An asparagine on the face of a helix marks the center of this site, with nonpolar side chains from the helix and neighboring strands beside it. The target is a recombinase family protein from Erythrobacteraceae, possibly a single domain, and the binder is an antibody Fv, numbered sequentially along each chain. All structures and binding effects here come from computation, and none has been tested experimentally.

Target: MTKAFEYVRCSSNSQSTAASIATQNDAIARAAASCGVHLQRVFADIGPTGSSQSELEHLVKAAESGGVSAIVVANKTRLSRSIAELRRLEERFSAAGIEIIDAEG

Starting design: VH: QVQLVESGPALVKPTQTLTLTCSFSGFLLAGLLIGISWIRQPPGKALEWLALIGYIEEDKYSSSLKTRLTISKDTSKSQVVLTMTNMDPVDTATYYCARGLYIYSLGIDAFDLWGRGTLVTVSS VL: QPVLTQPPSASGTPGQRVTISCSGSSSIIGSYGISWYQQVPGTAPKLLIYGNNLRFSGVPDRFSGSKSATSASLAISGLQSEDEADYYCAAWGGSLGDVAVFGGGTKLTVL

Modelled complex:
Amino acid sequence: MTKAFEYVRCSSNSQSTAASIATQNDAIARAAASCGVHLQRVFADIGPTGSSQSELEHLVKAAESGGVSAIVVANKTRLSRSIAELRRLEERFSAAGIEIIDAEG
Amino acid sequence: QVQLVESGPALVKPTQTLTLTCSFSGFLLAGLLIGISWIRQPPGKALEWLALIGYIEEDKYSSSLKTRLTISKDTSKSQVVLTMTNMDPVDTATYYCARGLYIYSLGIDAFDLWGRGTLVTVSS
Amino acid sequence: QPVLTQPPSASGTPGQRVTISCSGSSSIIGSYGISWYQQVPGTAPKLLIYGNNLRFSGVPDRFSGSKSATSASLAISGLQSEDEADYYCAAWGGSLGDVAVFGGGTKLTVL
């Protein structure tokens, strides 16, 4: 059985936060079901644009320690808006045998 | 559209077991940031949280009612079921199912979606 | 079981500002976010405020929330007749495995 982490990111702590969290969670849940993966743990970063993504850092370390083979996100921009940083994360996860599942494709 | 619907209404006798079904649509009970709770409200009285079930986390129960409650799910039917044993007239209330939104590390906790409620009457 | 205490009733006239309090121990109120619910009689509760002071989608900005170490408050400015309802605070994490603890409720009357 394929095990995965869930990651959500909301760039503001505002009245839209609850709706954004619910929407991302549902997209991830549907993608996990479609791909046959079992979500083990969620990591969530909530804060203003440009805030530290400390939970993403925790996720990367936990995933590299083993026990999961996938990370599920609503879309890859939740991990990074930088193409270079996202590619670097993708290479890092690939080296550890970890797939990034993008619910939006 | 996203909604929750409770079964019932129900009339039970003292000592009987209550079984309530929450049927939900427009979302899956999956992912780690939501759960389904049962919450009740006796006529003219306050809301009381009863139980929670999520994707993989252990079921949670009100400490005062824990020995009488069981919550379960059937994800293929999009249903959550509450069972409450040894019913008593004081358990007469409207029972709601509600979706909870939970974020463990920083804790934004809210019941963002509620069913319309179902009346359970316990009479001797 | 942890207790959140609310005044049983509150009142105001249209246009006034009304405050509803919710008090409890610092271990309950001080540790977790407070949410507020409006219940029009005969209907299910609706979420107004979460995370102490964040308005849920669609809630008018005349509703606001605040919190201190042992107390939380819901404020309604520009009171309107449709605000007449019961109001409940809730806190996460109550003792011994409870997920949420609700206050006793406040019946708001608009005179």

That asparagine is target Asn25, which hydrogen-bonds to the backbone of the first heavy-chain loop, CDR-H1. Heavy CDR-H3 and the light chain meet the same helix around target Ala18. The starting design is the first running best.

## Mutant 1

Heavy Leu106Asp/Asp112Glu comes with light Phe56Tyr. Heavy Leu106 has no steady contact, heavy Asp112 grazes target Ala22, and light Phe56 rests on target Ala18.

Predicted affinity rises, making this the running best. The new side chains touch much the same things, but heavy Arg99 gains a salt bridge to target Asp26. That indirect change may explain the gain.

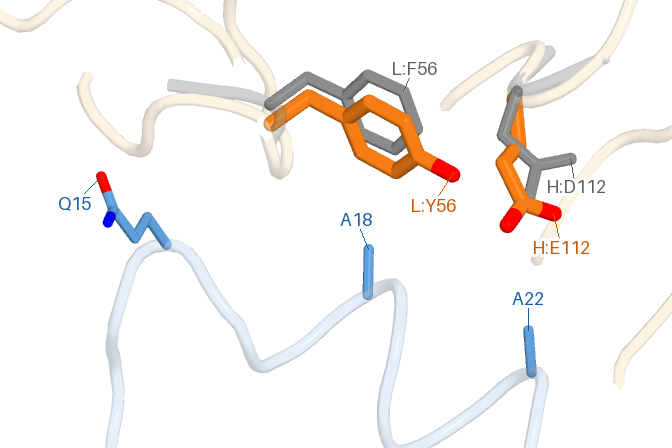
Light Phe56Tyr and heavy Asp112Glu near target Gln15, Ala18 and Ala22, with old side chains gray, new ones orange and target residues blue. In every panel, a dashed line is a polar contact in that particular model; the text goes by what most predictions agree on, which may be fewer bonds.

## Mutant 2

Heavy Ile103Val is paired with light Tyr50Thr. The isoleucine lies against target Ala18 and Ile46, while the tyrosine contacts Ala18 and hydrogen-bonds to the target backbone at Ser14 and Ala18.

The pair is predicted to be harmless, and the running best stands. Valine keeps Ile46, threonine loses the hydrogen bonds, and some nearby packing disappears. A new hydrogen bond from light Arg55 to target Gln15 may compensate.

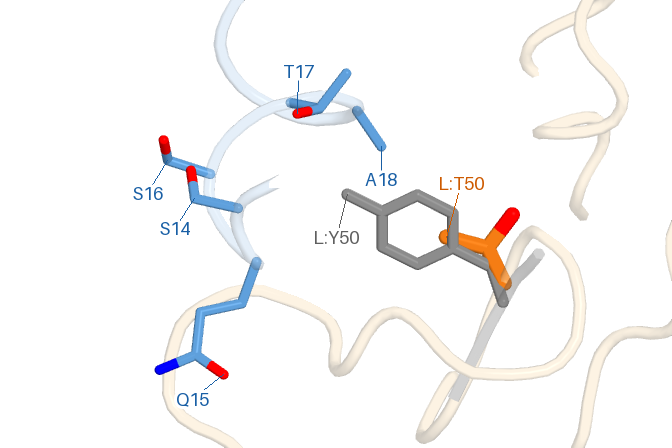
Light Tyr50Thr beside target Ser14 through Ala18.

## Mutant 3

Heavy Ile103Leu/Glu112Phe changes the isoleucine on target Ala18 and Ile46 and a glutamate that skims target Ala22.

This mutant ranks lower. Phenylalanine settles on Ala22, but leucine only brushes target Ile21, and heavy Tyr104 and light Tyr56 lose their packing. Those losses apparently outweigh the contacts gained elsewhere.

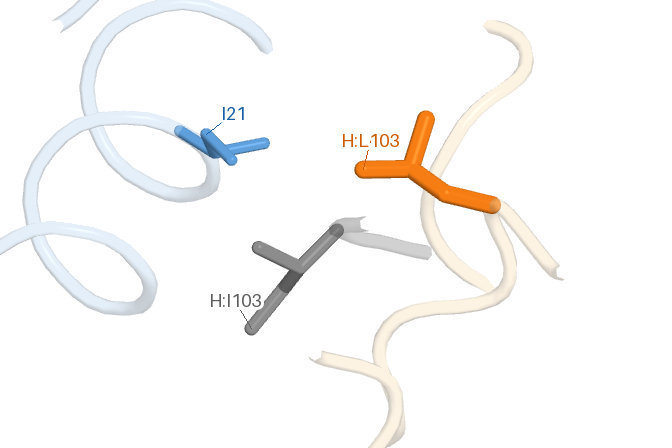
Heavy Ile103Leu near target Ile21, with the old binder overlaid on the new pose.

## Mutant 4

Heavy Leu32Arg/Tyr104Lys joins light Tyr56Leu. Heavy Leu32 nestles against target Leu39, Arg41 and Val42, its backbone bonded to target Glu6 and Asn25. The heavy and light tyrosines cover target Ile46 and Ala18, respectively.

Computed binding goes down sharply. Arginine reaches target Gln40 but gives up Leu39 and Asn25, lysine finds no steady partner, and the new leucine hardly meets Ala18. The salt bridge also disappears. Charged side chains probably suit these nonpolar contacts poorly.

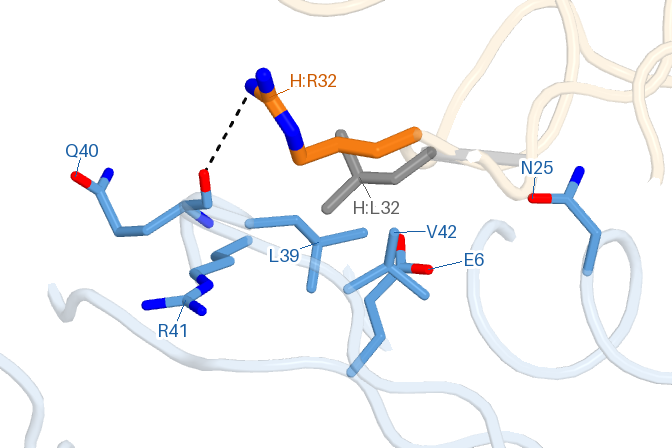
Heavy Leu32Arg among target Glu6, Asn25 and Leu39 through Val42.

## Mutant 5

The mutations are heavy Leu33Tyr/Tyr102Phe. Leu33 sits among target Val8, Ile21, Asn25 and Val42, with a backbone hydrogen bond to Asn25. Heavy Tyr102 just reaches target Ile21.

The mutant is predicted to bind far more weakly, and no reliable complex emerges. Tyrosine may be too bulky for the leucine's pocket.

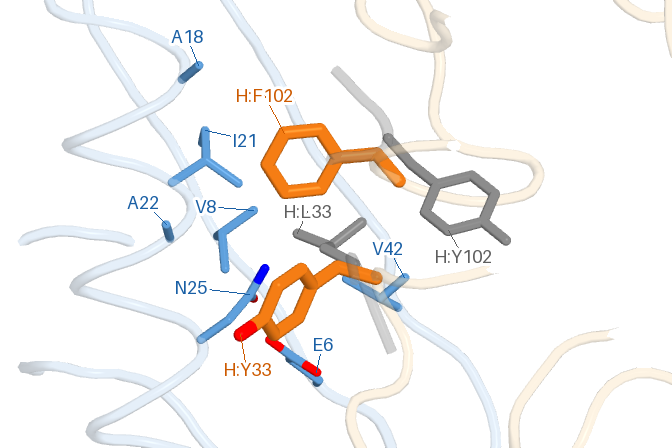
Heavy Leu33Tyr/Tyr102Phe near target Val8, Ile21, Asn25 and Val42.

## Mutant 6

Heavy Leu33Val/Arg99Met alters the same pocket leucine and the arginine paired with target Asp26.

Predicted affinity falls steeply, leaving the binding mode uncertain. Valine could underfill the pocket, and methionine cannot form a salt bridge, so either might be responsible.

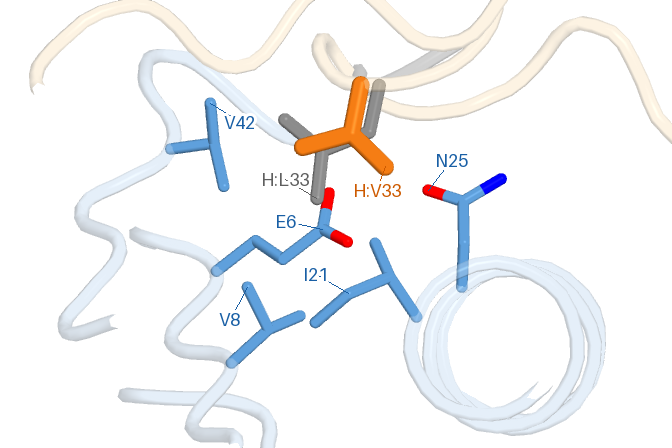
Heavy Leu33Val near target Val8, Ile21, Asn25 and Val42.

## Mutant 7

In heavy Leu33Tyr/Ile34Pro/Tyr104Trp, the original residues respectively fill the pocket, graze target Asn25 and lean on target Ile46.

The combination ranks much lower and has no dependable pose. Besides the added aromatic bulk, proline restricts the backbone and might distort CDR-H1.

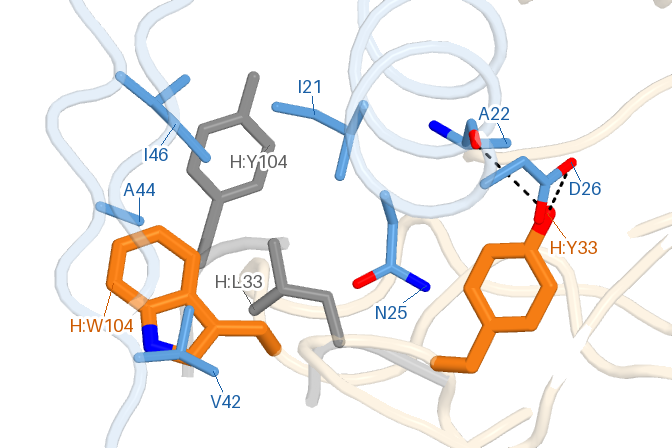
Heavy Leu33Tyr/Tyr104Trp with target Ile21, Asn25, Val42 and Ile46.

## Mutant 8

Heavy Phe27Tyr/Tyr104His exchanges one ring at the fringe of target Asp26 and another lying on target Ile46.

The pair is predicted to be very harmful, with no convincing placement on the target. Histidine, smaller and more polar, may cover Ile46 less well, though the added hydroxyl at heavy 27 could also matter.

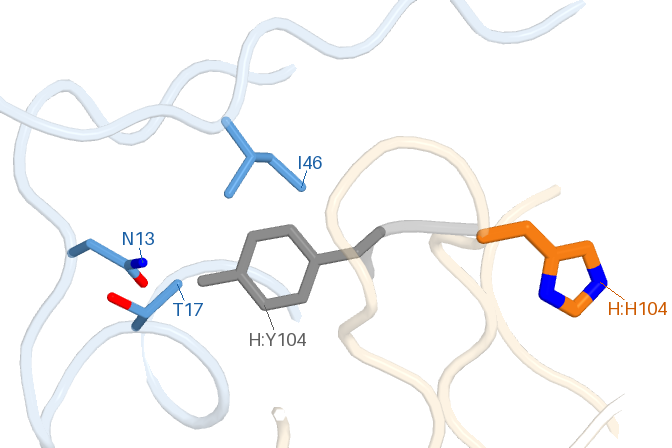
Heavy Tyr104His overlaid on the earlier pose, near target Asn13, Thr17 and Ile46.

## Mutant 9

Heavy Phe27Leu/Gly31Arg accompanies light Tyr50Phe. Heavy Phe27 skims target Asp26, heavy Gly31 lies close to target Glu6, Asn25 and Ala29, and light Tyr50 bonds to the backbone around target Ala18.

Computed binding drops a long way, and the pose is unresolved. Since mutant 2 tolerated losing the tyrosine's hydrogen bonds, suspicion leans toward CDR-H1, where arginine may not fit in glycine's place.

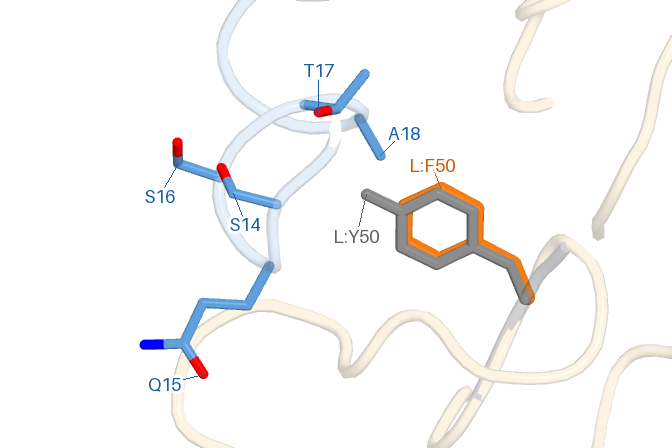
Light Tyr50Phe superposed on the earlier pose, beside target Ser14 through Ala18.

## Mutant 10

Heavy Ile34Val/Tyr102Phe trims two residues that lightly touch target Asn25 and Ile21, respectively.

The mutant is predicted to bind more tightly and becomes the running best. Valine grazes target Asn25 and Asp26, phenylalanine has no steady contact, and heavy Tyr55 gains a hydrogen bond to target His38. The loops may simply settle better. Tolerance of Tyr102Phe here also points to Leu33Tyr as the problem in mutant 5.

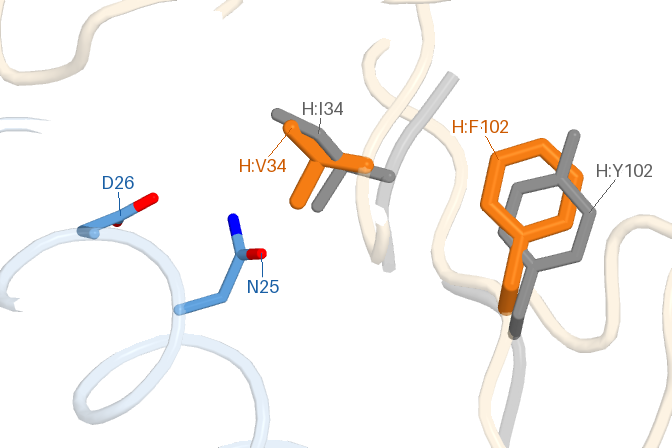
Heavy Ile34Val/Tyr102Phe, shown with target Asn25 and Asp26.

## Mutant 11

Heavy Gly31Asp/Tyr104Asn is combined with light Leu54Asn. The glycine borders target Glu6, Asn25, Ala29 and Leu39, the tyrosine rests on target Ile46, and the leucine brushes target Asn13 through Gln15.

Predicted affinity falls heavily, and the complex cannot be placed with confidence. Plausible causes include crowding at heavy 31 and loss of the ring over Ile46.

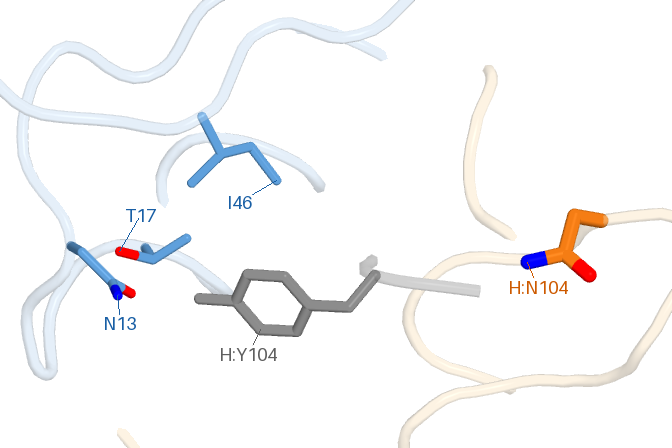
Heavy Tyr104Asn mapped onto the earlier pose, near target Asn13, Thr17 and Ile46.

## Mutant 12

Heavy Leu32Lys and light Tyr50Val replace the leucine on target Leu39, Arg41 and Val42 and the tyrosine bonded to the target backbone at Gln15 and Ala18.

This mutant ranks far lower. Lysine keeps the backbone bonds but loses Arg41, valine scarcely reaches Ala18, and heavy Leu33 and Ile56 lose packing on target Ile21 and Gln40. As in mutant 4, a positive charge near Arg41 may be costly.

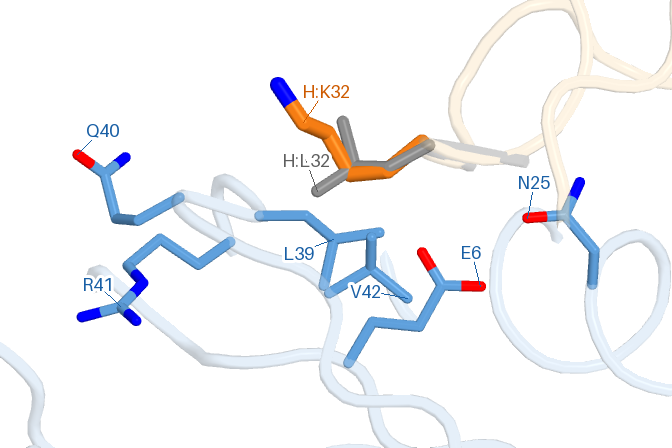
Heavy Leu32Lys among target Glu6, Asn25 and Leu39 through Val42.

## Mutant 13

Heavy Leu28Phe/Leu33Asn/Val34Asn changes a leucine on target Ala29 and Arg30, the pocket leucine, and the valine beside target Asn25 and Asp26.

Binding is predicted to be much weaker, with no trustworthy pose. Placing a polar amide among target Val8, Ile21 and Val42 is one likely penalty.

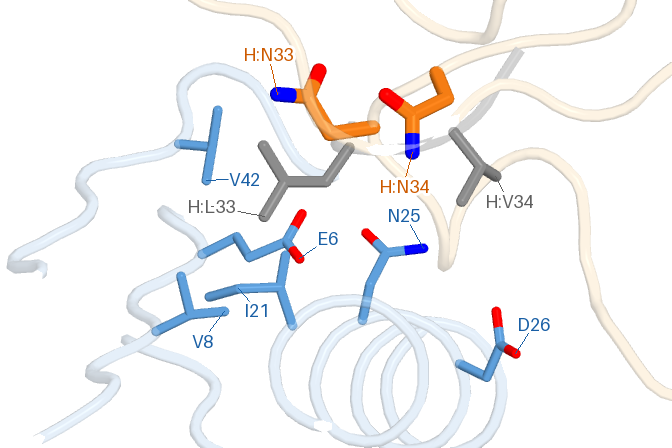
Heavy Leu33Asn/Val34Asn overlaid on the earlier pose, near target Val8, Ile21, Asn25, Asp26 and Val42.

## Mutant 14

Heavy Phe27Trp/Ile56Met comes with light Arg55Lys. In that order, the old residues graze target Asp26, press on target Gln40 and brush target Gln15.

Computed binding goes down. Each replacement keeps its predecessor's contact, and heavy Tyr55 and light Tyr50 even add some, so the contacts do not explain the decline.

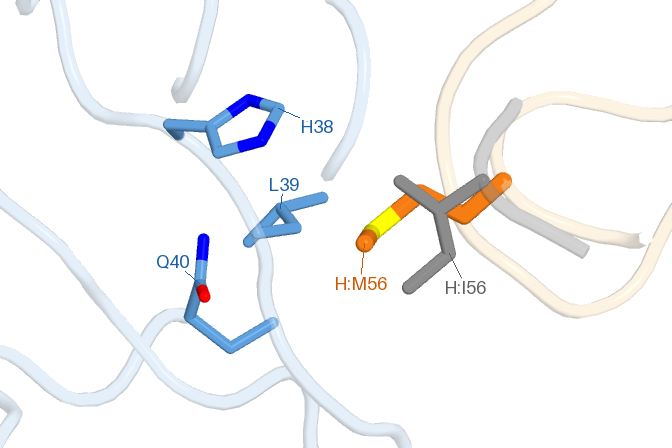
Heavy Ile56Met beside target His38, Leu39 and Gln40.

## Mutant 15

Heavy Ala30Gln is paired with light Gly33Tyr. The alanine sits on target Ala29, and the glycine has no steady contact.

The pair is predicted to be helpful, giving a new running best. Glutamine skims target Ala29, Ala33 and Leu39, while the tyrosine makes no lasting contact. Heavy Tyr104 now packs on target Asn13, light Leu54 on target Gln15, and light Tyr50 bonds to the backbone of target Thr17, suggesting an indirect improvement in fit.

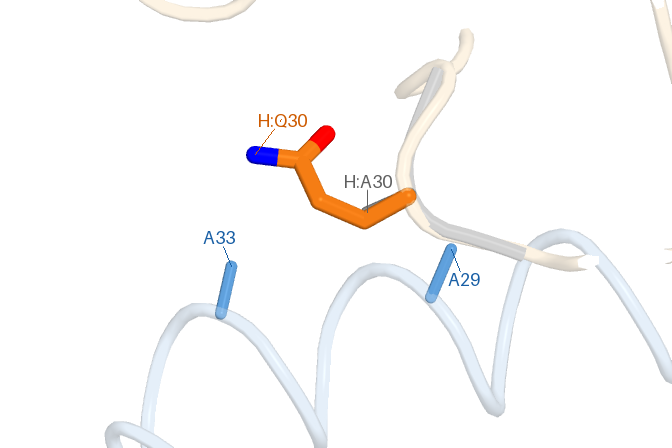
Heavy Ala30Gln near target Ala29 and Ala33.

## Mutant 16

Heavy Leu33Ile/Val34Lys joins light Leu54Arg. These replace the pocket leucine, the valine bordering target Asn25 and Asp26, and the leucine on target Ser14 and Gln15.

The mutant ranks much lower and yields no credible pose. Isoleucine matches leucine in size but branches nearer the backbone, so the pocket may be selective for shape. The new charges could also be responsible.

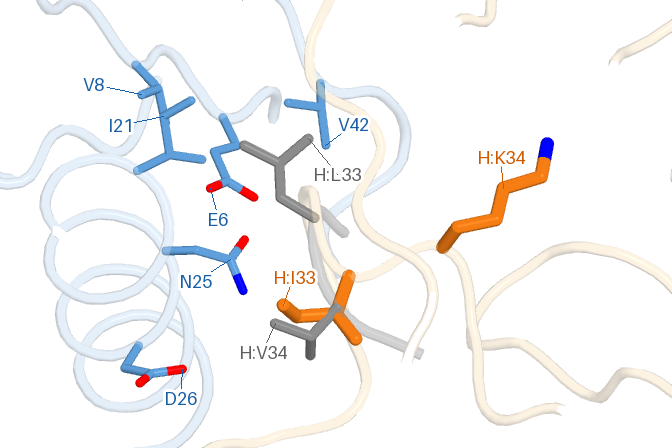
Heavy Leu33Ile/Val34Lys near target Val8, Ile21, Asn25, Asp26 and Val42.

## What the target wants

The overall best is mutant 15, which carries heavy Ala30Gln/Ile34Val/Tyr102Phe/Leu106Asp/Asp112Glu and light Gly33Tyr/Phe56Tyr. It ranks far higher than the start, with a confidently modeled interface.

Final design: VH: QVQLVESGPALVKPTQTLTLTCSFSGFLLQGLLVGISWIRQPPGKALEWLALIGYIEEDKYSSSLKTRLTISKDTSKSQVVLTMTNMDPVDTATYYCARGLFIYSDGIDAFELWGRGTLVTVSS VL: QPVLTQPPSASGTPGQRVTISCSGSSSIIGSYYISWYQQVPGTAPKLLIYGNNLRYSGVPDRFSGSKSATSASLAISGLQSEDEADYYCAAWGGSLGDVAVFGGGTKLTVL

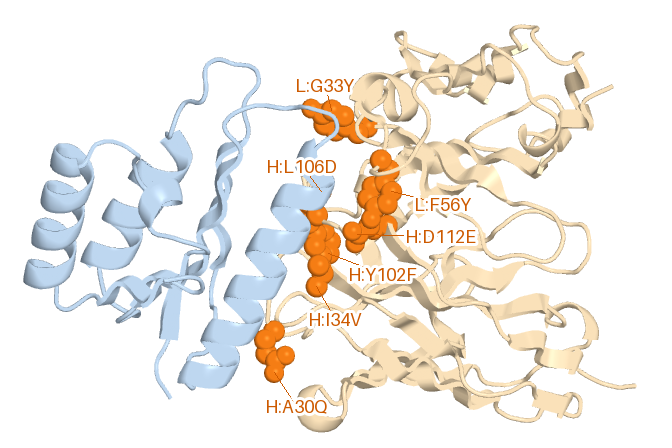
The final complex, with the target pale blue, the binder pale orange and side chains that differ from the start as orange spheres.

The predictions favor leucines at heavy 32 and 33, covering the patch formed by target Val8, Ile21, Leu39 and Val42 while their backbone bonds to target Glu6 and Asn25. They also favor heavy Arg99 opposite target Asp26, heavy Tyr104 over target Asn13 and Ile46, and heavy Tyr55 at target His38. Around target Ala18, the preferred design uses aliphatic heavy Leu101 and Ile103 with aromatic light Tyr50 and Tyr56, although valine at heavy 103 and threonine at light 50 are tolerated together.

The predicted gains come from mutations at the margins that preserve this core. Because mutations always come in groups, individual credit and blame remain inferences. With that caution, the predictions argue against positive charge at heavy 32, proline or polar residues at heavy 34, and replacing heavy Phe27, Gly31, Leu33 or Tyr104.